# Fitting a nanobody to a Bacteroidales lipocalin-like protein

How does a binder grip a surface where charged side chains, nonpolar groups and exposed backbone lie side by side? It has to cover the greasy parts while giving each buried polar group a partner to replace water. The loops and strands of this site on a lipocalin-like domain-containing protein from Bacteroidales pose that problem to a 122-residue nanobody.

Target sequence: MKKIGVLLSAVLLLSLHTTLYSSDLTKSVQGTWTAKVADAPYGYQDYQVTIKQVEDKCVADITGSQLNVKNQELKEADGKLTTTVYAGENVKVVIWKEKNKVKGTADTSMGKLPIEFTRKKESKQ

Starting nanobody: EVQVVESGGGLVQPGGSLRLSCAASGFTSTMEILNIGWYRQAPGNQHERVAIIRRSGATEYPDSVKGRFTISRDNAKNTGYLQMNSLKSEDTAVYYCATSTLRDDDGQRLYWGQGTQVTVSS

Backbone model:
């Protein structure tokens, strides 16, 4: 009886932590961001990215001078968000959080390019 | 300063051939070119990859140019080449070369040329 009781308590605690972890990542990255891919060609370096929850999906709106994508689904796996966008080729985008920063990579055929995210500041308006 | 310069563009009739060159210079003695790639952009279109060659010699092409374009490299000269055969009007674009080097953070640093115009017209 003691062994069964302890096992049930450990399983419940583990399940709760797992649920909270997944919810925390998606919540922490929501909002509007400026994204910079400094090594991309001109016209493909600067984006506004809005990450939001739509029903049970995490989605992004991506706006740049050469690329405009709405409601791109972000999949969560291994503590990261991933998606594939077409930008002259299929590019795998990986997003994660380190401390208080959001980081990412654009995995292109030429190599893995860093993405710098900065939360968009509210204007003085 | 690292520089990438394309050359070899021009006007050619359909069915003709052109050879583009991508000369990279200004690397330090510890830098090494990993990948060389060719991209193109026609007015109104997105940037499109048309060839990549890795340091290993492995190559990739999209279906739109496969069998007609051949990328190669000369590592001793830090130079890449794009042989374009059986050219079509649809191949008209500005062609850009990119080279990559390794970053300290497991990523790549890319260097882009200014582009060379290829025009396929009767």
């Amino acid at each position: 009886m003691k062994k069964i009781g302890v096992l049930l308590s450990a399983v419940l605690l583990l399940s709760l932590h797992t649920t909270l972890y997944s919810s925390d990542l998606t919540k922490s990255v929501q909002g509007t961001w400026t994204a910079k891919v400094a090594d991309a060609p001109y016209g493909y370096q600067d984006y506004q990215v809005t990450i939001k929850q739509v029903e049970d999906k995490c989605v992004a709106d991506i706006t740049g001078s050469q690329l405009n994508v709405k409601n791109q689904e972000l999949k969560e796996a291994d503590g990261k968000l991933t998606t594939t966008v077409y930008a002259g080729e299929n590019v795998k985008v990986v997003i994660w959080k380190e401390k208080n920063k959001v980081k990412g990579t654009a995995d292109t055929s030429m190599g893995k390019l860093p993405i710098e995210f900065t939360r968009k500041k509210e204007s003085k308006q | 300063e690292v520089q990438v310069v394309e050359s070899g563009g021009g006007l050619v009739q359909p069915g003709g051939s052109l050879r583009l060159s991508c000369a990279a210079s200004g690397f330090t003695s510890t830098m090494e070119i990993l990948n060389i790639g060719w991209y193109r952009q026609a007015p109104g279109n997105q940037h499109e990859r048309v060839a990549i060659i890795r340091r290993s010699g492995a190559t990739e092409y999209p279906d739109s140019v496969k069998g007609r374009f051949t990328i190669s490299r000369d590592n001793a000269k830090n130079t890449g080449y794009l042989q374009m055969n059986s050219l079509k009007s649809e191949d008209t674009a500005v062609y850009y070369c990119a080279t990559s080097t390794l970053r300290d953070d497991d990523g790549q640093r890319l260097y882009w040329g200014q582009g060379t115009q290829v025009t396929v017209s009767s």

All structures and binding outcomes here are computational estimates, and none has been measured. Numbering is sequential along each chain and follows no antibody scheme. Residues belong to the nanobody unless labelled as the target's, and each mutant is made from, and compared with, the best design so far.

## 1. L110N

True or false: L110N changes predicted binding very little.

Result: False; it deteriorates sharply.

In the starting design, L110 in CDR3 rests against target M110 and L113. With asparagine, the nanobody has no reliable placement on the target. A polar amide probably makes a poor substitute for leucine between these nonpolar side chains.

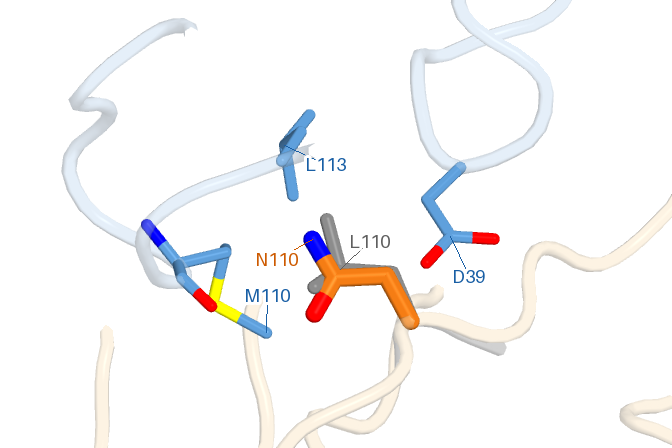
L110N beside target D39, M110 and L113, with the old side chain gray, the new one orange and target residues blue. Only one of the repeated predictions is pictured each time, with dashes for its possible hydrogen bonds; the discussion ignores those that don't recur across predictions.

## 2. G37R

Does G37R weaken or strengthen binding to the target?

Result: It greatly weakens predicted binding.

G37 in CDR1 only grazes target M110, and the mutant cannot be positioned with confidence. The space over this glycine may be too tight for a long, charged side chain.

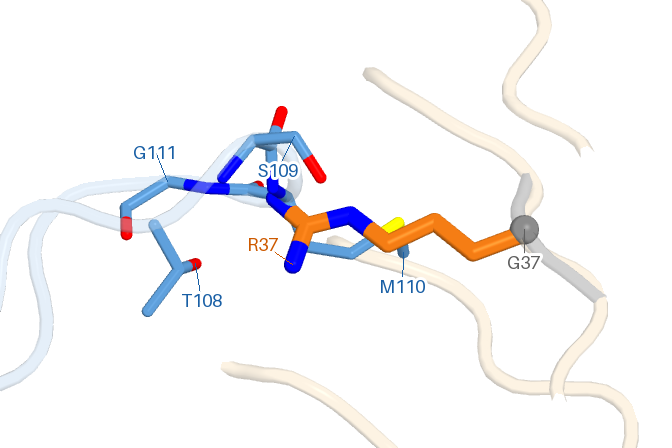
G37R laid onto the earlier design's pose, with target T108, S109, M110 and G111.

## 3. T99E

Does T99E make this nanobody a weaker binder?

Result: No, predicted binding is about unchanged.

Threonine and glutamate both make only glancing contact with target M110, so this CDR3 side chain seems peripheral. W112 picks up a contact with target A40 to no evident benefit, and the mutation is not kept.

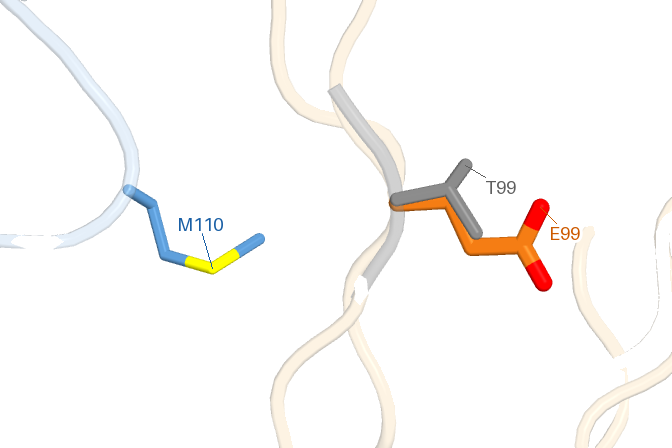
T99E near target M110.

## 4. N35M and G107W

Should I expect N35M with G107W to boost binding?

Result: No, expect a steep decline.

N35 in CDR1 lies against target M110 and hydrogen-bonds to its backbone, while G107 in CDR3 brushes target K112. The mutant yields no dependable complex. Methionine cannot replace that hydrogen bond and tryptophan adds much bulk, but their effects cannot be separated.

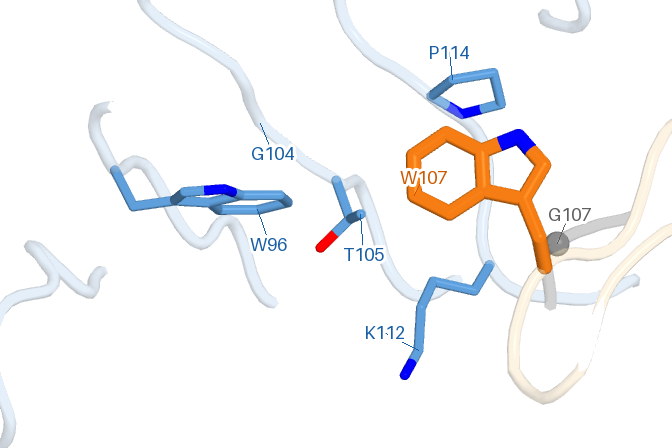
G107W with target W96, G104, T105, K112 and P114.

## 5. N35R

Does N35R strengthen or weaken the complex?

Result: It is predicted to do neither.

Arginine stays against target M110 and moves the hydrogen bond to the backbone of target S109. Y39, S100 and R109 gain contacts, while R49, R54 and R103 each give one up. The exchange looks even, and asparagine stays.

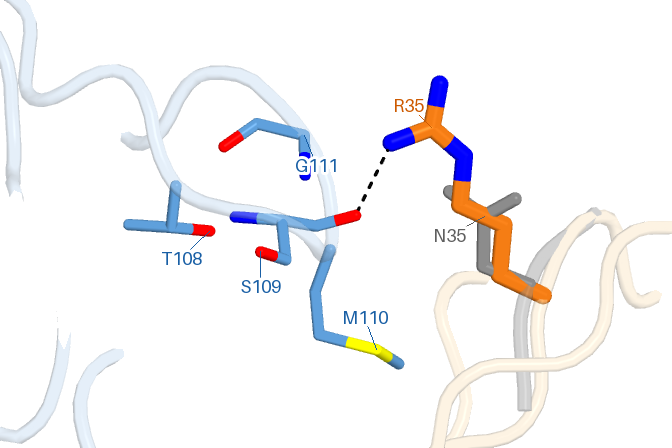
N35R beside target T108, S109, M110 and G111.

## 6. D106G

Would ordering D106G give me a better binder than I have now?

Result: No, the prediction is an equivalent binder.

Glycine removes a salt bridge between CDR3 and target K112. That pair apparently contributes little, as is common when water can solvate both charges. The starting design remains the best so far.

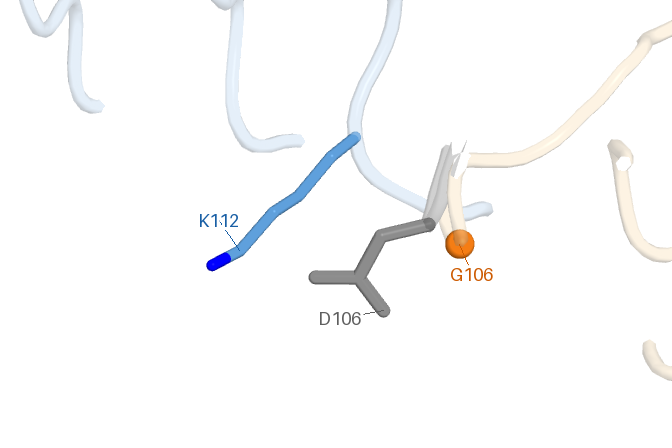
D106G near target K112.

## 7. R109G

True or false: compared with the best design so far, R109G changes binding very little.

Result: False; modelled binding deteriorates.

CDR3 loses the salt bridge from R109 to target D39. The hydrogen bond from N35 also goes, along with packing by R103 and Q108. Glycine may loosen the loop as well as removing a useful charge.

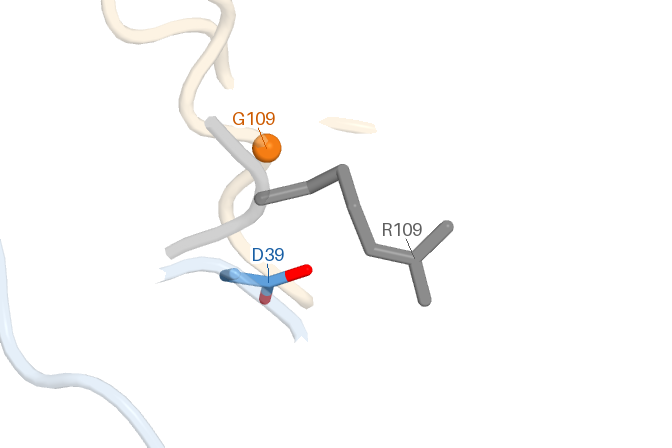
R109G near target D39.

## 8. S29V and R54K

Do S29V and R54K together weaken or strengthen binding?

Result: They strengthen predicted binding, and both are carried forward.

Position 29 in CDR1 has no lasting target contact before or after. In CDR2, R54 hydrogen-bonds to the backbone of target S109, which lysine scarcely reaches. Q108 gains another hydrogen bond to the backbone of target K112. These contacts do not clearly explain the improvement, and neither mutation can take sole credit.

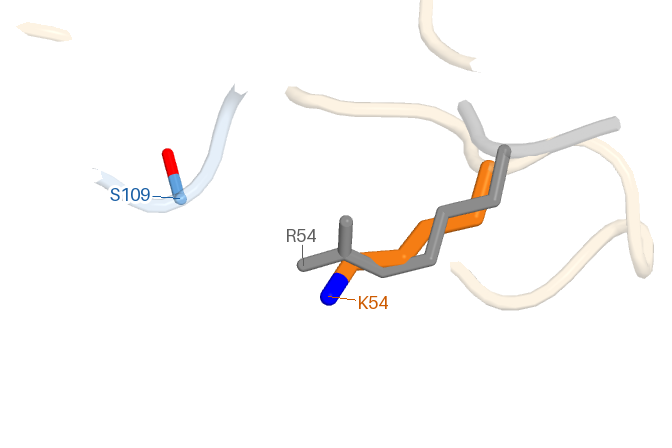
R54K near target S109.

## 9. Q108L

Does Q108L make this nanobody a weaker binder?

Result: Yes, it is predicted to be much weaker.

Q108 in CDR3 sits against target G111 and hydrogen-bonds to the backbone of target K112 through both its main chain and its side chain. Leucine keeps only the packing, and S100 loses its bond to the backbone of target M110. The loop probably slips out of alignment with this target strand.

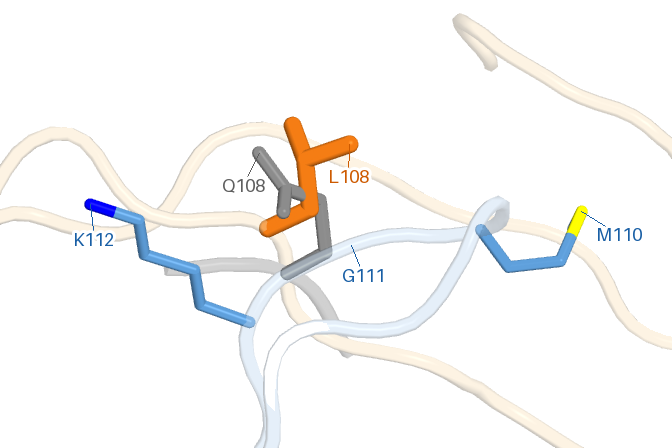
Q108L beside target M110, G111 and K112.

## 10. Q108W

Should I expect Q108W to boost binding?

Result: No, expect a decline.

Tryptophan covers target G111 and K112, but the hydrogen bonds to the latter's backbone again disappear, as does the salt bridge from R103 to target D39. Broader packing may partly offset the lost backbone pairing, which would explain a milder setback than with leucine.

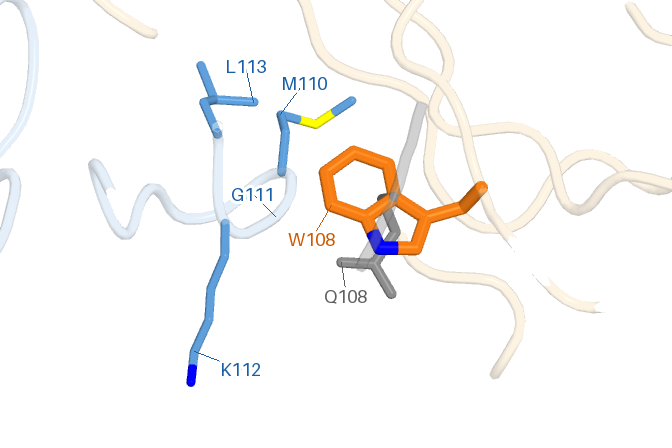
Q108W with target M110, G111, K112 and L113, the old binder laid onto the new pose.

## 11. S100G

Does S100G strengthen or weaken the complex?

Result: It greatly weakens the modelled complex.

In the best design so far, S100 in CDR3 hydrogen-bonds to the backbone of target M110. Glycine loses that bond, and both R103 and Q108 shed contacts. The small serine hydroxyl seems to hold a longer stretch of the loop in place.

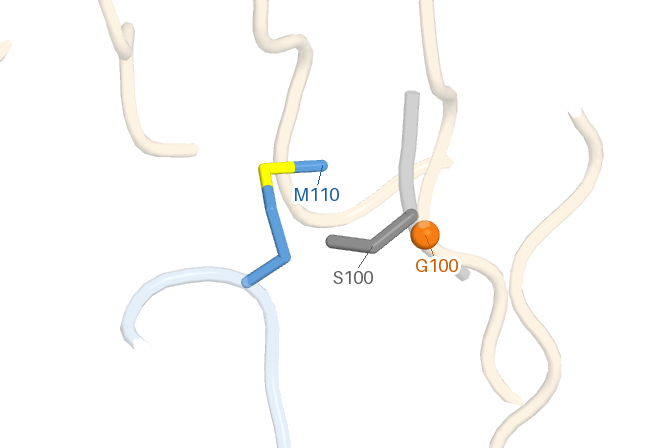
S100G near target M110.

## 12. N35P and I36A

Would ordering N35P with I36A give me a better binder?

Result: No, a far worse one is predicted.

In CDR1, N35 bonds to the backbone of target M110, which I36 only skims. The mutant finds no convincing binding position. Proline lacks a hydrogen-bond donor and restricts the backbone, while alanine may leave a gap within the nanobody; either could be responsible.

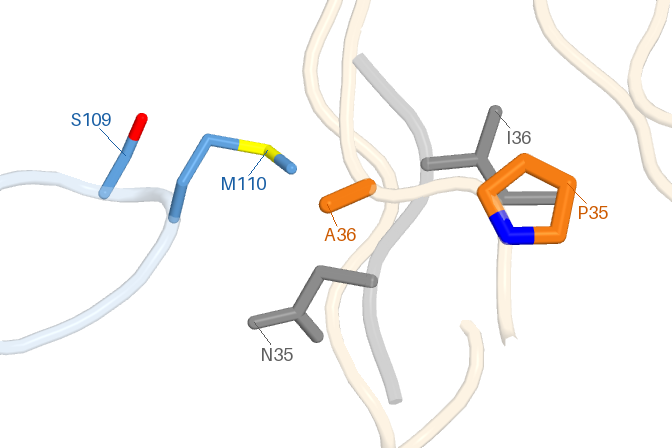
N35P and I36A laid onto the earlier design's pose, with target S109 and M110.

## 13. N35L

True or false: N35L changes binding very little.

Result: False; computed binding deteriorates.

Leucine keeps the packing against target M110 but loses the hydrogen bond. Framework contacts also rearrange: new bonds reach target Y44 and S109, while others to target G88 and E89 break. Since arginine is tolerated here, position 35 appears to need a side chain that can donate a hydrogen bond.

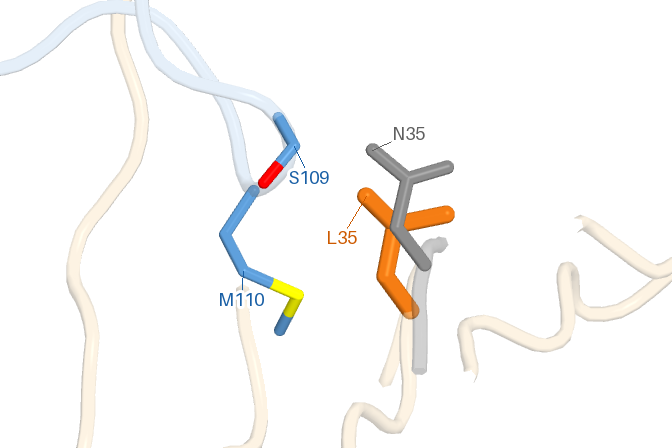
N35L beside target S109 and M110.

## 14. G107L

Does G107L weaken or strengthen binding to the target?

Result: It strengthens predicted binding and is carried forward.

Leucine settles against target K112, which glycine hardly touches. Lysine has a hydrocarbon stem beneath its charged tip, and covering it plausibly helps. Elsewhere, Y39 bonds to target S109, D106 pairs with target K112, and L110 contacts target D39.

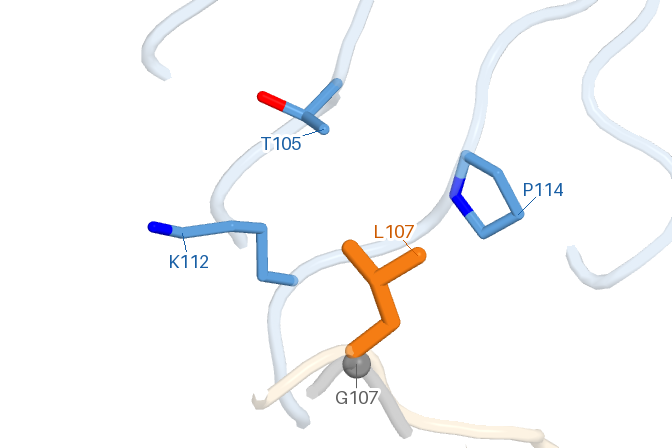
G107L with target T105, K112 and P114.

## 15. A98L

Does A98L make this nanobody a weaker binder?

Result: Yes, it is expected to be weaker.

A98, at the base of CDR3, lightly touches target M110. Leucine reaches target P41, but framework H47 loses its own packing there and its backbone bond to target Y44. Despite other new contacts, the larger side chain seems to displace a useful neighbour.

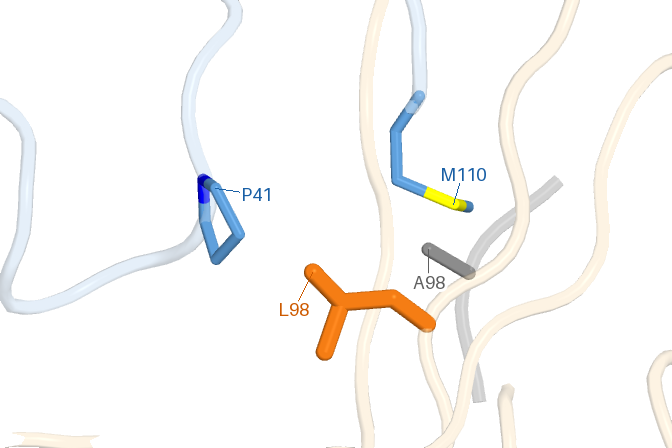
A98L near target P41 and M110.

## 16. D105E

Should I expect D105E to boost binding?

Result: No, expect essentially no change.

Neither acid makes a persistent target contact from this CDR3 position, so an extra methylene presumably has little to act on. Aspartate stays.

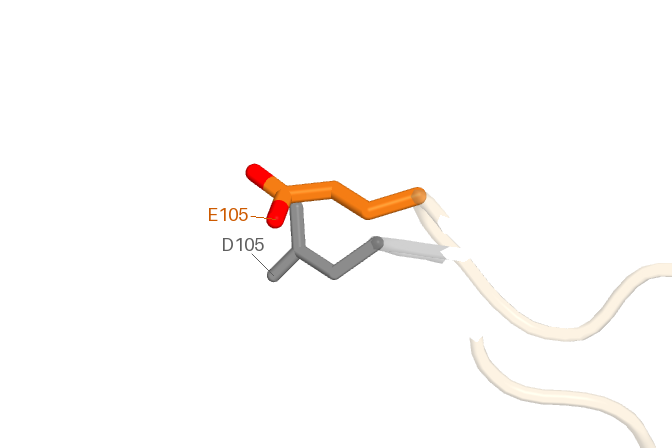
D105E, with no target residue close enough to be drawn.

## 17. Q108Y

Does Q108Y strengthen or weaken the complex?

Result: It strengthens the predicted complex, giving a new best design so far.

Unlike leucine and tryptophan, tyrosine lies against target G111 while preserving the backbone pairing with target K112. The L110 backbone gains a bond to target D39, though Y39 and R49 each lose a contact. A ring seems welcome provided the pairing survives. However, only tyrosine is tried alongside L107, which may also matter.

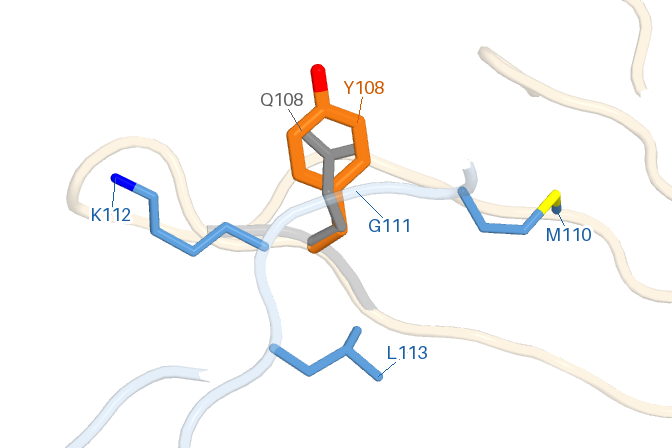
Q108Y beside target M110, G111, K112 and L113.

## 18. I52L and L107P

Would ordering I52L with L107P give me a better binder?

Result: No, the prediction is a much worse binder.

I52 in CDR2 contacts target S109 and M110, and L107 now spans target K112 and P114. The mutant's placement is too uncertain to read contacts from. Proline may distort CDR3 next to its backbone pairing, or leucine's different branching may fit poorly at position 52.

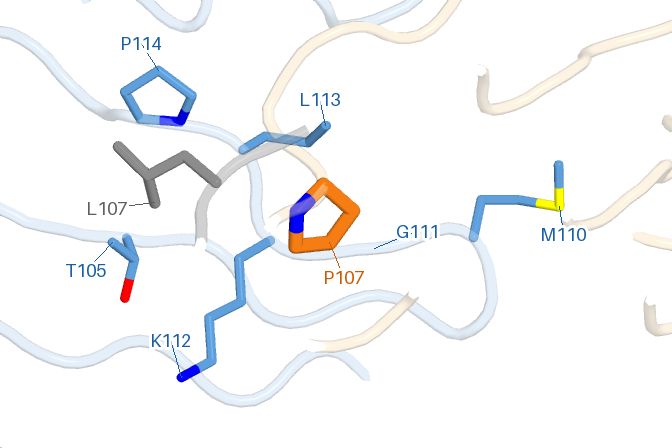
L107P with target T105, M110, G111, K112, L113 and P114.

## The final design

The best design overall is mutant 17, carrying S29V, R54K, G107L and Q108Y. Its interface is modelled with confidence, and its predicted binding is far better than that of the starting nanobody.

Final sequence: EVQVVESGGGLVQPGGSLRLSCAASGFTVTMEILNIGWYRQAPGNQHERVAIIKRSGATEYPDSVKGRFTISRDNAKNTGYLQMNSLKSEDTAVYYCATSTLRDDDLYRLYWGQGTQVTVSS

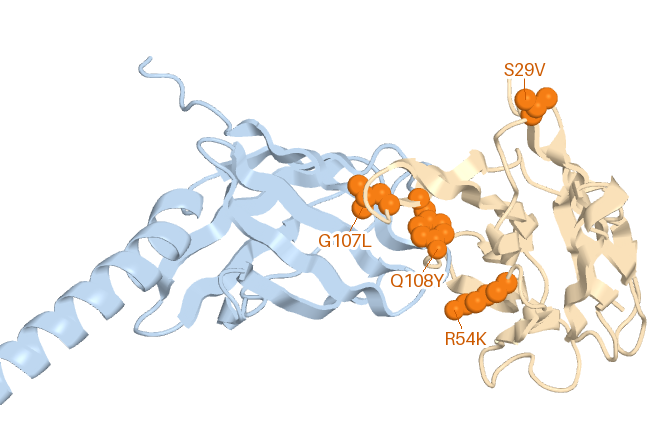
The final complex, with the target pale blue, the binder pale orange and side chains that differ from the start as orange spheres.

## What this target wants from a binder

The predictions favor surrounding target M110 with Y39, I52 and a nonpolar L110, while hydrogen-bond donors at binder positions 35 and 100 engage the backbone there. Along the adjoining target strand, they favor leucine at binder position 107 and tyrosine at 108, with the backbone pairing to target K112 intact.

Around this core, R103 and R109 complement target D39, R49 complements target E89, and the rings of H47 and W112 cover target P41. Binder positions 99, 105 and 106 tolerate the mutations tried, while V29 and K54 are supported only as a pair.

The predictions argue against arginine at binder position 37, leucine at 35 or 98, asparagine at 110, and glycine at 100 or 109. Proline at 35 or 107 is suspect, though tested only in double mutants. Added packing is favored where it leaves the hydrogen bonds to the target's backbone in place.